# Substitutions in a minibinder against bacterial guanylate kinase

The target is bacterial guanylate kinase.

Target sequence: MKNKLFVMSSASGAGKSTLQKMVLPDFPDIKYSISATTRKPREGEVDGVHYFFKTREEFEELIKNDGLIEYNEVHGNYYGTPKSFVEKTLAEGNRVLFDLDVFGKVNFDKVYPEATGILILPPSDEELERRLRGRGTDSEEVIQLRLHNAKKEVEFAQTQGKYEYTIVNDDVEKAAEELRAILKK

Starting binder sequence: LKFIEEGKISEERFKELFGDFVAMQLAANYGDPDGKADYDDYDLENPHVKKMFEYFVKDLDEFLQ

Predicted starting complex, target first:
């Protein structure tokens, strides 16, 4: 699984998706993980491309049969990562990249302990705070709580997580080259 | 929870803050849900949610000191 399964985690607003969009076209053998969901497709979404769109009954069958790496219910809909997608992709000689928060990665590592963890950080606490304030509707108390939580999440990731690589996304082009170097290994 | 029993924060306020915390984490994972999450939408028997709950309780306790 080393160098075949990648898990990327980031602090909010660290630019993880921008880096992925810049870098993944260079690695056509790395497939981005596709989640299963019970929500209905929106206009322009395609089954098997953006999500595996399932009925609630189909998703519950996946849960019953242990067919998911992980799953959650959000706003009345299930979301989760099918084991069959990962197994098929690896069997075809391809690699898989996942997005997962630092807490979900702890449990992911129990299933795939040799997966490569990549942590994306913003360049400073000031930048993290700026991005948290950008929501515009939160009280100062909530902003301070979220800043406290975000700093603790980074500490958790660095002390309890198995992140082999950390990228500080200050200069996006430099960060993209760091990511390319990791994925070439 | 001791900080709720001590009146440092109401149970309703705790549920609101935890729900927002979980929603932010899961939005990063699945690229999707917009809007606020409701505490009652989450299953504390889910190991992922349980880990987030345990960590959030510890962090909030420290924050409320």
């Amino acid at each position: 699984m080393k160098n075949k399964l990648f898990v990327m985690s980031s602090a909010s607003g660290a630019g993880k998706s921008t880096l992925q969009k810049m870098v993944l076209p260079d690695f056509p053998d790395i497939k981005y993980s596709i989640s299963a969901t019970t929500r209905k497709p929106r206009e322009g979404e395609v089954d098997g491309v953006h999500y595996f769109f399932k009925t609630r009954e189909e998703f519950e069958e996946l849960i019953k049969n242990d067919g998911l790496i992980e799953y959650n219910e959000v706003h009345g809909n299930y979301y989760g990562t099918p084991k069959s997608f990962v197994e098929k992709t690896l069997a075809e000689g391809n690699r898989v990249l996942f997005d997962l928060d630092v807490f979900g990665k702890v449990n992911f590592d129990k299933v795939y302990p040799e997966a490569t963890g990549i942590l994306i950080l913003p360049p400073s606490d000031e930048e993290l705070e700026r991005r948290l304030r950008g929501r515009g509707t939160d009280s100062e108390e909530v902003i301070q709580l979220r800043l406290h939580n975000a700093k603790k999440e980074v500490e958790f990731a660095q002390t309890q997580g198995k992140y082999e690589y950390t990228i500080v996304n200050d200069d996006v082009e430099k960060a993209a080259e760091e990511l390319r170097a990791i994925l070439k290994k | 929870l001791k900080f709720i029993e001590e009146g440092k924060i109401s149970e309703e306020r705790f549920k609101e803050l935890f729900g927002d915390f979980v929603a932010m984490q899961l939005a990063a994972n699945y690229g999707d849900p917009d809007g606020k999450a409701d505490y009652d939408d989450y299953d504390l028997e889910n190991p992922h949610v349980k880990k987030m709950f345990e960590y959030f309780v510890k962090d909030l306790d420290e924050f409320l000191q």

All structures and outcomes described here are computed predictions, with no laboratory measurement behind them.

## The end of helix 3 and the central loop

The first variant carries D59S in helix 3 of the binder, where Asp59 rests against the target's Lys152 and makes a backbone hydrogen bond to its His148. The substitution is predicted to be very helpful. Ser59 keeps the backbone bond and adds hydrogen bonds to target His148 and Asn149, although binder Asp32 loses a salt bridge to target Arg39. A small hydroxyl that can both donate and accept hydrogen bonds probably suits these polar neighbours better than a carboxylate does. This variant becomes the parent sequence, on which further substitutions are made.

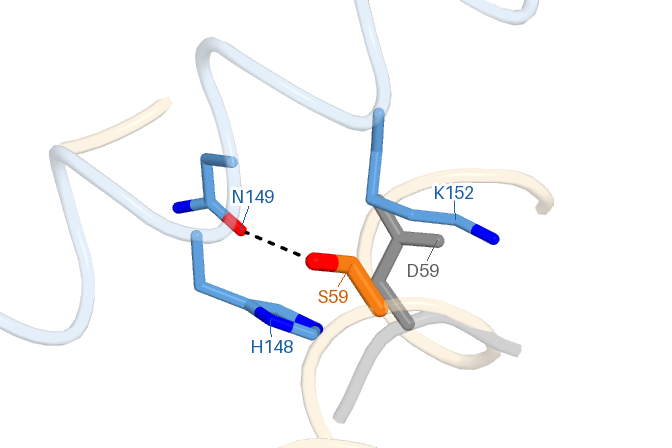
D59S, with the old side chain in gray, the new one in orange, and target His148, Asn149 and Lys152 in blue. The close-ups each come from a single predicted structure, whose polar contacts are dashed; the text goes by what most predictions agree on, which may be fewer bonds.

In the binder's central loop, between helices 2 and 3, D34W replaces an aspartate that forms a salt bridge with target Arg42. The change is predicted to be tolerated, with no real gain. Trp34 lies against target Val74 and Tyr79, while binder Asp32 regains target Arg39 and also engages Tyr79. These additions may offset the loss of the original salt bridge and of binder Pro33's contact with Val74. The parent sequence keeps Asp34.

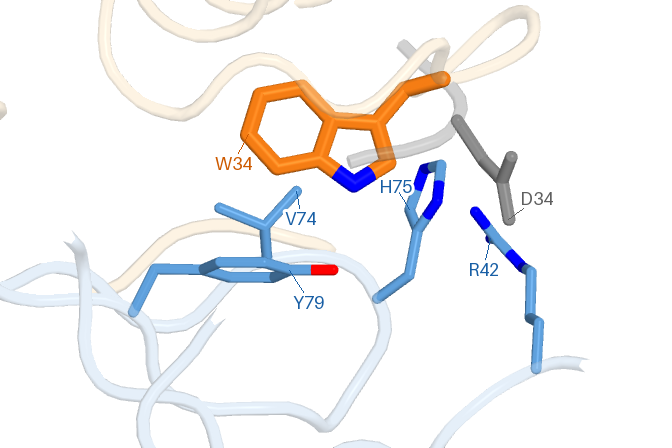
D34W beside target Arg42, Val74, His75 and Tyr79.

E62R reverses the charge of a helix 3 glutamate that pairs with target Lys152. It is expected to reduce affinity. Arg62 puts a positive charge close to that lysine, and binder Lys51 loses contact with target Phe156. Turning an attraction into a repulsion is the likely cost, and Glu62 stays.

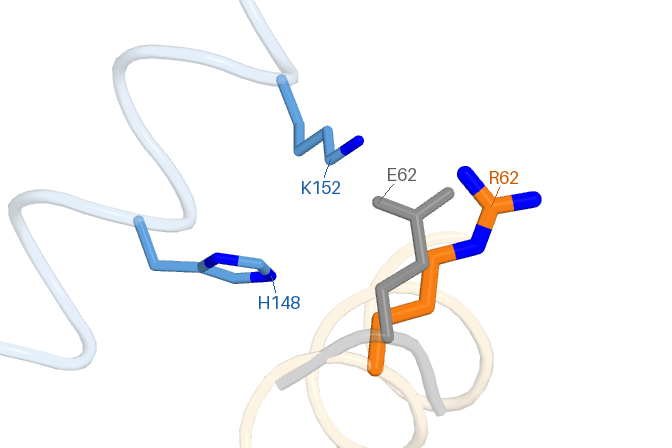
E62R with target His148 and Lys152.

The next variant combines E62W and F63I, replacing the same glutamate and a phenylalanine that lies across target Gln144, Leu145 and His148. Together they are predicted to be damaging. Trp62 touches His148 but cannot form the salt bridge, and Ile63 reaches only Gln144 and Leu145. Farther away, binder Phe21 and Gln25 lose target Phe103, and binder Asp20 loses its salt bridge to target Arg146. Either the missing charge or the missing ring could be responsible, and neither substitution is kept.

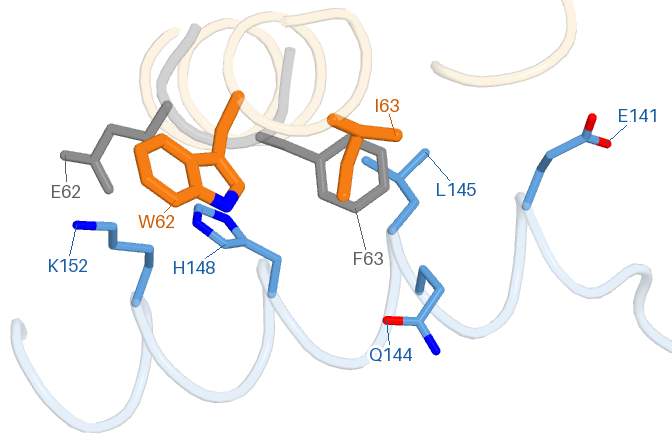
E62W and F63I among target Glu141, Gln144, Leu145, His148 and Lys152.

## Around target Asp101, Phe103 and Asn72

A28I enlarges a helix 2 alanine that only grazes target Lys16 and Asp99. The variant is predicted to be harmless but no better than the parent sequence. Ile28 reaches target Leu100 and Asp101, and binder Pro33 picks up target His75. There seems to be room for a larger side chain, though a hydrocarbon next to a charged aspartate may bring little benefit. Ala28 is retained.

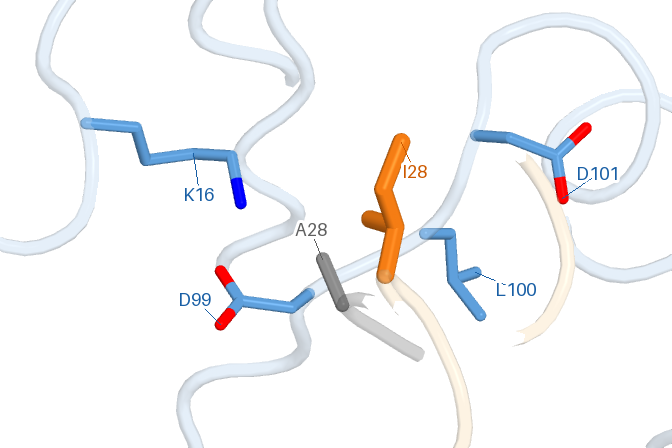
A28I near target Lys16, Asp99, Leu100 and Asp101.

Y55F removes the hydroxyl from a helix 3 tyrosine whose ring sits against target Phe103 and Phe156. This is expected to enhance affinity. Phe55 keeps both aromatic partners and also contacts target Lys152 and Glu153. Without a hydroxyl to accommodate, the ring may settle more closely against the nonpolar parts of those side chains. Y55F joins D59S in the parent sequence.

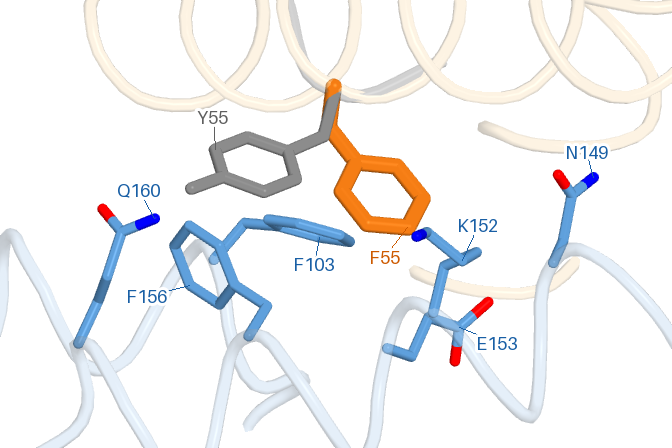
Y55F with target residues including Phe103, Lys152, Glu153 and Phe156.

Just before helix 3, N46S shortens a loop asparagine that hydrogen bonds to the backbone of target Tyr71. Predicted affinity is essentially unchanged. Ser46 bonds to target Asn72 instead, so one polar contact apparently stands in for another. Gains and losses elsewhere, several of them around target His75, also seem to balance. The substitution is not carried forward.

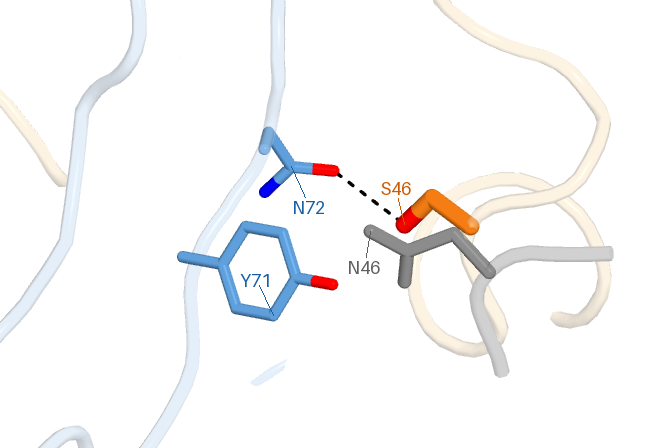
N46S beside target Tyr71 and Asn72.

V49P places a proline early in helix 3, where the valine makes only glancing contact with target Asn72. It is predicted to be harmful. Pro49 sits more fully against Asn72, but binder Leu26 loses that same partner, binder Gln25 loses target Asp101, and binder Asp34 loses its backbone bond to target His75. Proline's constrained ring and missing amide hydrogen may disturb the helix enough to shift other contacts. The parent sequence keeps Val49.

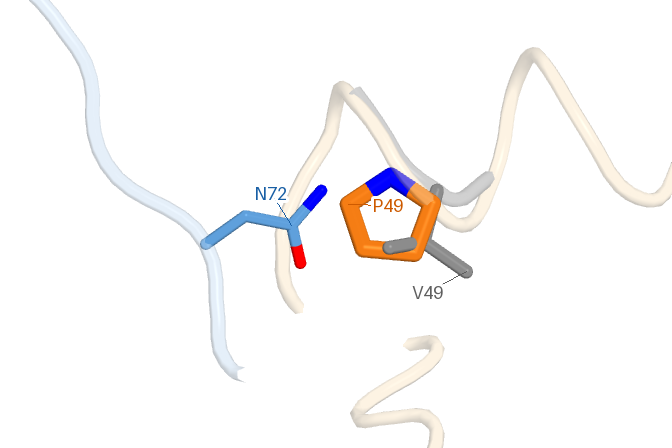
V49P next to target Asn72.

## The loop at target Arg42 and the aromatic side chains of the helices

D34W is now tried on the parent sequence containing Phe55, in which Asp34 has a salt bridge to target Arg42 and a backbone hydrogen bond to target His75. Again it is predicted to be tolerated. This time the tryptophan finds no consistent partner, and binder Gly35 and Ala37 lose their backbone bonds to His75. Binder Asp32, however, gains salt bridges to target Arg39 and Arg42. Both D34W variants thus suggest that Asp32 can compensate when the nearby acid is removed. Asp34 stays.

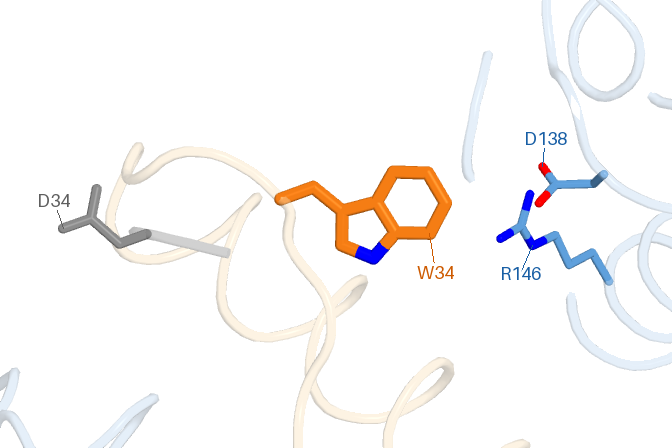
D34W, with the old binder laid onto the new pose and target Asp138 and Arg146 drawn.

Another variant pairs D41T with F55E. Asp41, in the loop, only brushes target Glu73 and His75, whereas Phe55 is set among target Phe103, Lys152, Glu153 and Phe156. The pair is expected to reduce affinity. Thr41 remains peripheral, and Glu55 still touches the two phenylalanines but loses Lys152 and Glu153. A carboxylate on an aromatic surface is the more plausible cause, although neither change is tested alone. Both are dropped.

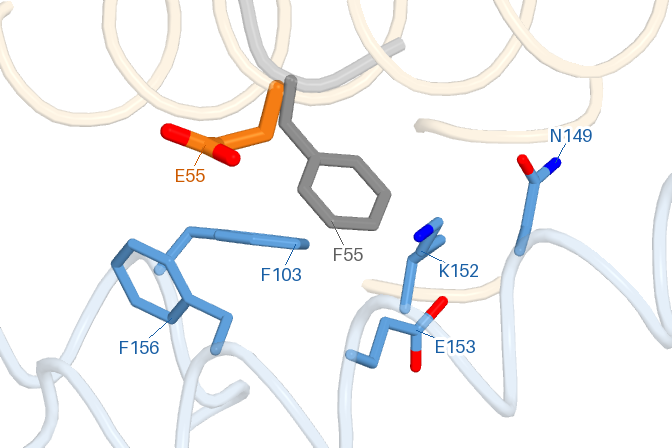
F55E among target Phe103, Asn149, Lys152, Glu153 and Phe156.

Near the binder's C-terminus, F63P replaces the ring that covers target Gln144, Leu145 and His148. The substitution is predicted to be damaging. Pro63 makes only faint contact with His148, which binder Leu64 now touches. Proline may also fray the helix, but since the Ile63 variant likewise fares worse, lost aromatic coverage is an explanation that fits both. Phe63 is retained.

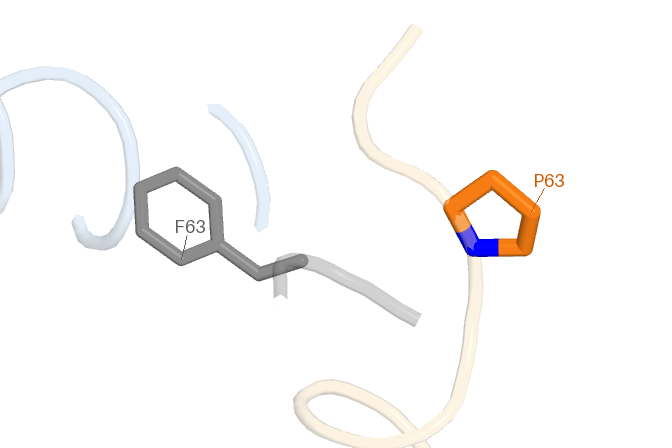
F63P, with the old binder laid onto the new pose and no target residue near enough to draw.

F21S and E62N are made together. Phe21, in helix 2, contacts target Phe103 and Asn149, and Glu62 supplies the salt bridge to target Lys152. This variant is predicted to be severely harmful. The binder can no longer be placed reliably on the target, so no new contacts can be described. Removing a hydrophobic anchor and a charge pair at once may be more than the interface can absorb, but the share of each is unknown. The parent sequence is unchanged.

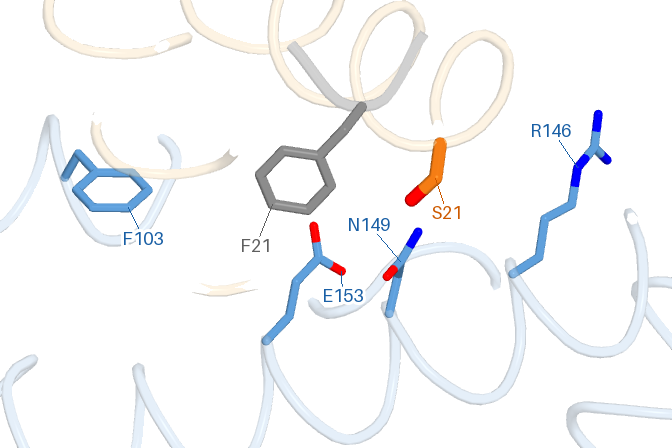
F21S with target Phe103, Arg146, Asn149 and Glu153.

## Helix contacts with target Glu70 and Phe103

At the end of helix 2, Y30R replaces a tyrosine that hydrogen bonds to target Glu70 and Asn72, lies against Glu70 and Tyr79, and bonds through its backbone to target Tyr51. The change is expected to reduce affinity. Arg30 makes only a hydrogen bond to target Ser35, and the binder also loses contacts from Leu26 to target Asn72 and from the loop backbone to target His75. Arginine forms no salt bridge with Glu70 in the model, which suggests that the site depends on tyrosine's flat ring and hydroxyl. Tyr30 stays.

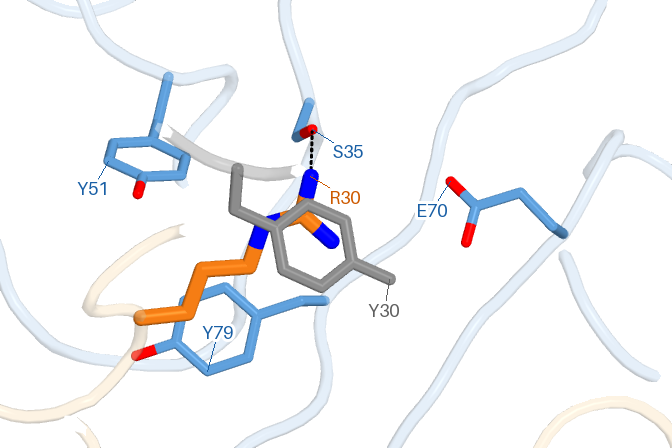
Y30R, with the old binder laid onto the new pose, near target Ser35, Tyr51, Glu70 and Tyr79.

M52F changes a helix 3 methionine that leans on target Phe103. It is predicted to be harmful. Phe52 also contacts Phe103, but binder Phe21 and Gln25 no longer do, and binder Asp43 comes close to the like charge of target Glu73. The rigid ring probably crowds a surface that flexible methionine can share with its neighbours. The parent sequence keeps Met52.

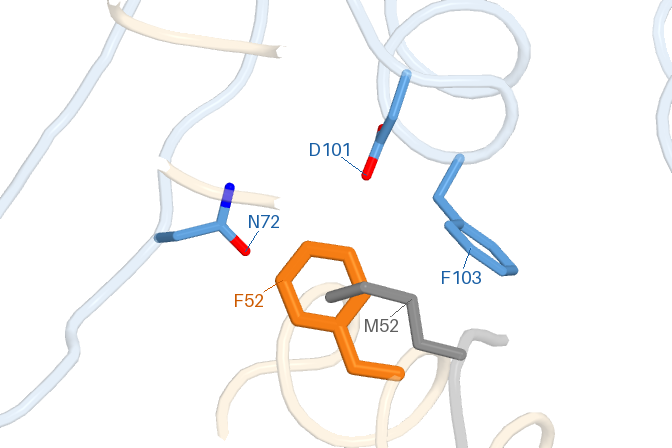
M52F with target Asn72, Asp101 and Phe103.

In helix 2, Q25H replaces a glutamine that touches target Asp101 and Phe103 and hydrogen bonds to target Glu153. The exchange is predicted to be harmless. His25 reproduces those interactions and also rests against Glu153, so a hydrogen bond donor of similar size seems to serve equally well. With no clear gain, Gln25 is retained.

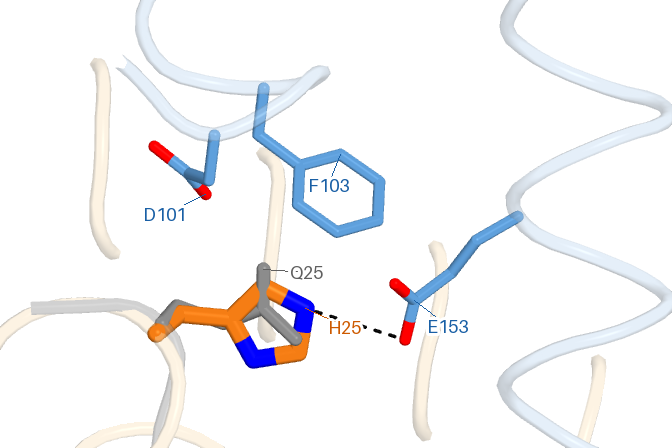
Q25H beside target Asp101, Phe103 and Glu153.

## The loop over target His75 and Tyr79

G35I and Y42L both alter the central loop. Gly35 makes a backbone hydrogen bond to target His75, and Tyr42 scarcely reaches target Glu73. The combination is predicted to be advantageous. Ile35 lies against target Tyr79, while Leu42 stays at the margin near target Glu73 and Val74. The loop gives up its backbone bonds from positions 34 to 37 to His75, but binder Gly31 gains one to target Tyr51, and binder Asp32 gains salt bridges to target Arg39 and Arg42. The loop may be settling toward Tyr79 and the arginines, though the benefit cannot be assigned to either substitution alone. Both enter the parent sequence.

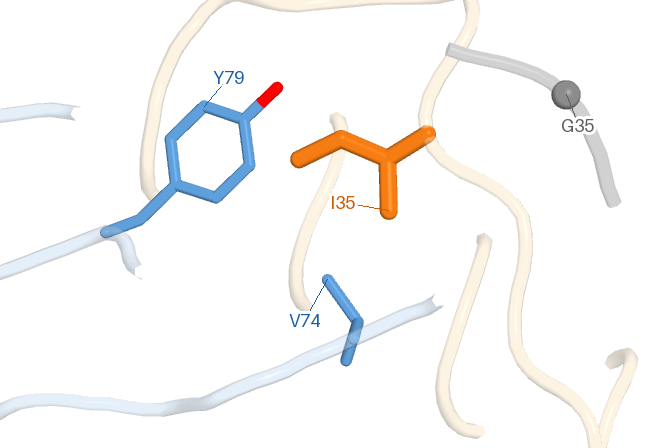
G35I, with the old binder laid onto the new pose, beside target Val74 and Tyr79.

K36T shortens the adjacent loop lysine, which rests on target His75. It is predicted to be tolerated, without improvement. Thr36 only skims target Val74 and His75, and binder Asp20 gains a distant salt bridge to target Arg146. The lysine's contact may contribute little, or the new pair may make up for it. Lys36 stays.

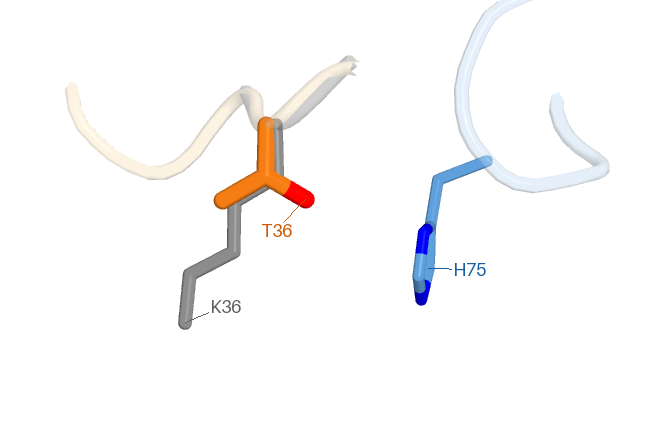
K36T next to target His75.

## The interface as a whole

The best design overall carries G35I, Y42L, Y55F and D59S. Its interface is modelled with confidence, and it is predicted to be a large improvement on the starting binder.

Final binder sequence: LKFIEEGKISEERFKELFGDFVAMQLAANYGDPDIKADYDDLDLENPHVKKMFEFFVKSLDEFLQ

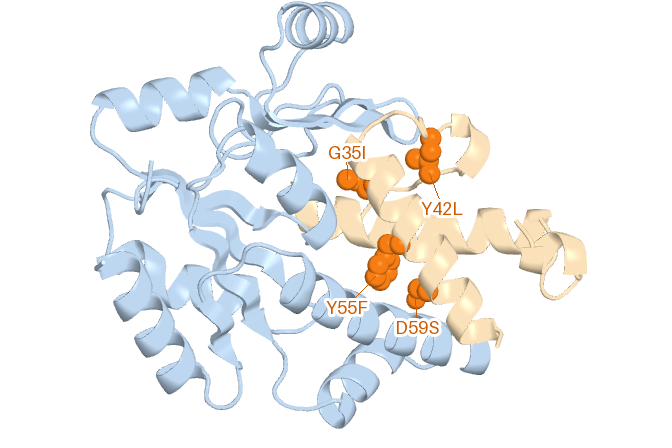
The whole final complex, with the target in pale blue, the binder in pale orange and the side chains that differ from the start as orange spheres.

The predictions favor a binder that surrounds target Phe103 with nonpolar side chains: Phe21, a flexible Met52, and phenylalanine in preference to tyrosine at position 55. Beside them, position 25 suits a donor for target Glu153, either glutamine or histidine. Along the target helix from Gln144 to Lys152, they favor a small hydrogen bonding serine at binder position 59, which gives the largest gain, with an acid at 62 and an aromatic ring at 63.

On the other side of the site, they favor binder Tyr30 against target Glu70 and Tyr79, and an acidic Asp32 facing target Arg39 and Arg42, with Ile35 and Leu42 taken as a pair. Binder positions 28, 34, 36 and 46 each accept the one alternative tried.

The changes predicted to be worth avoiding are arginine at 30 or 62, proline at 49 or 63, and phenylalanine at 52. A charge at 55 and a small polar residue at 21 also look unfavorable, though each is seen only alongside a second substitution.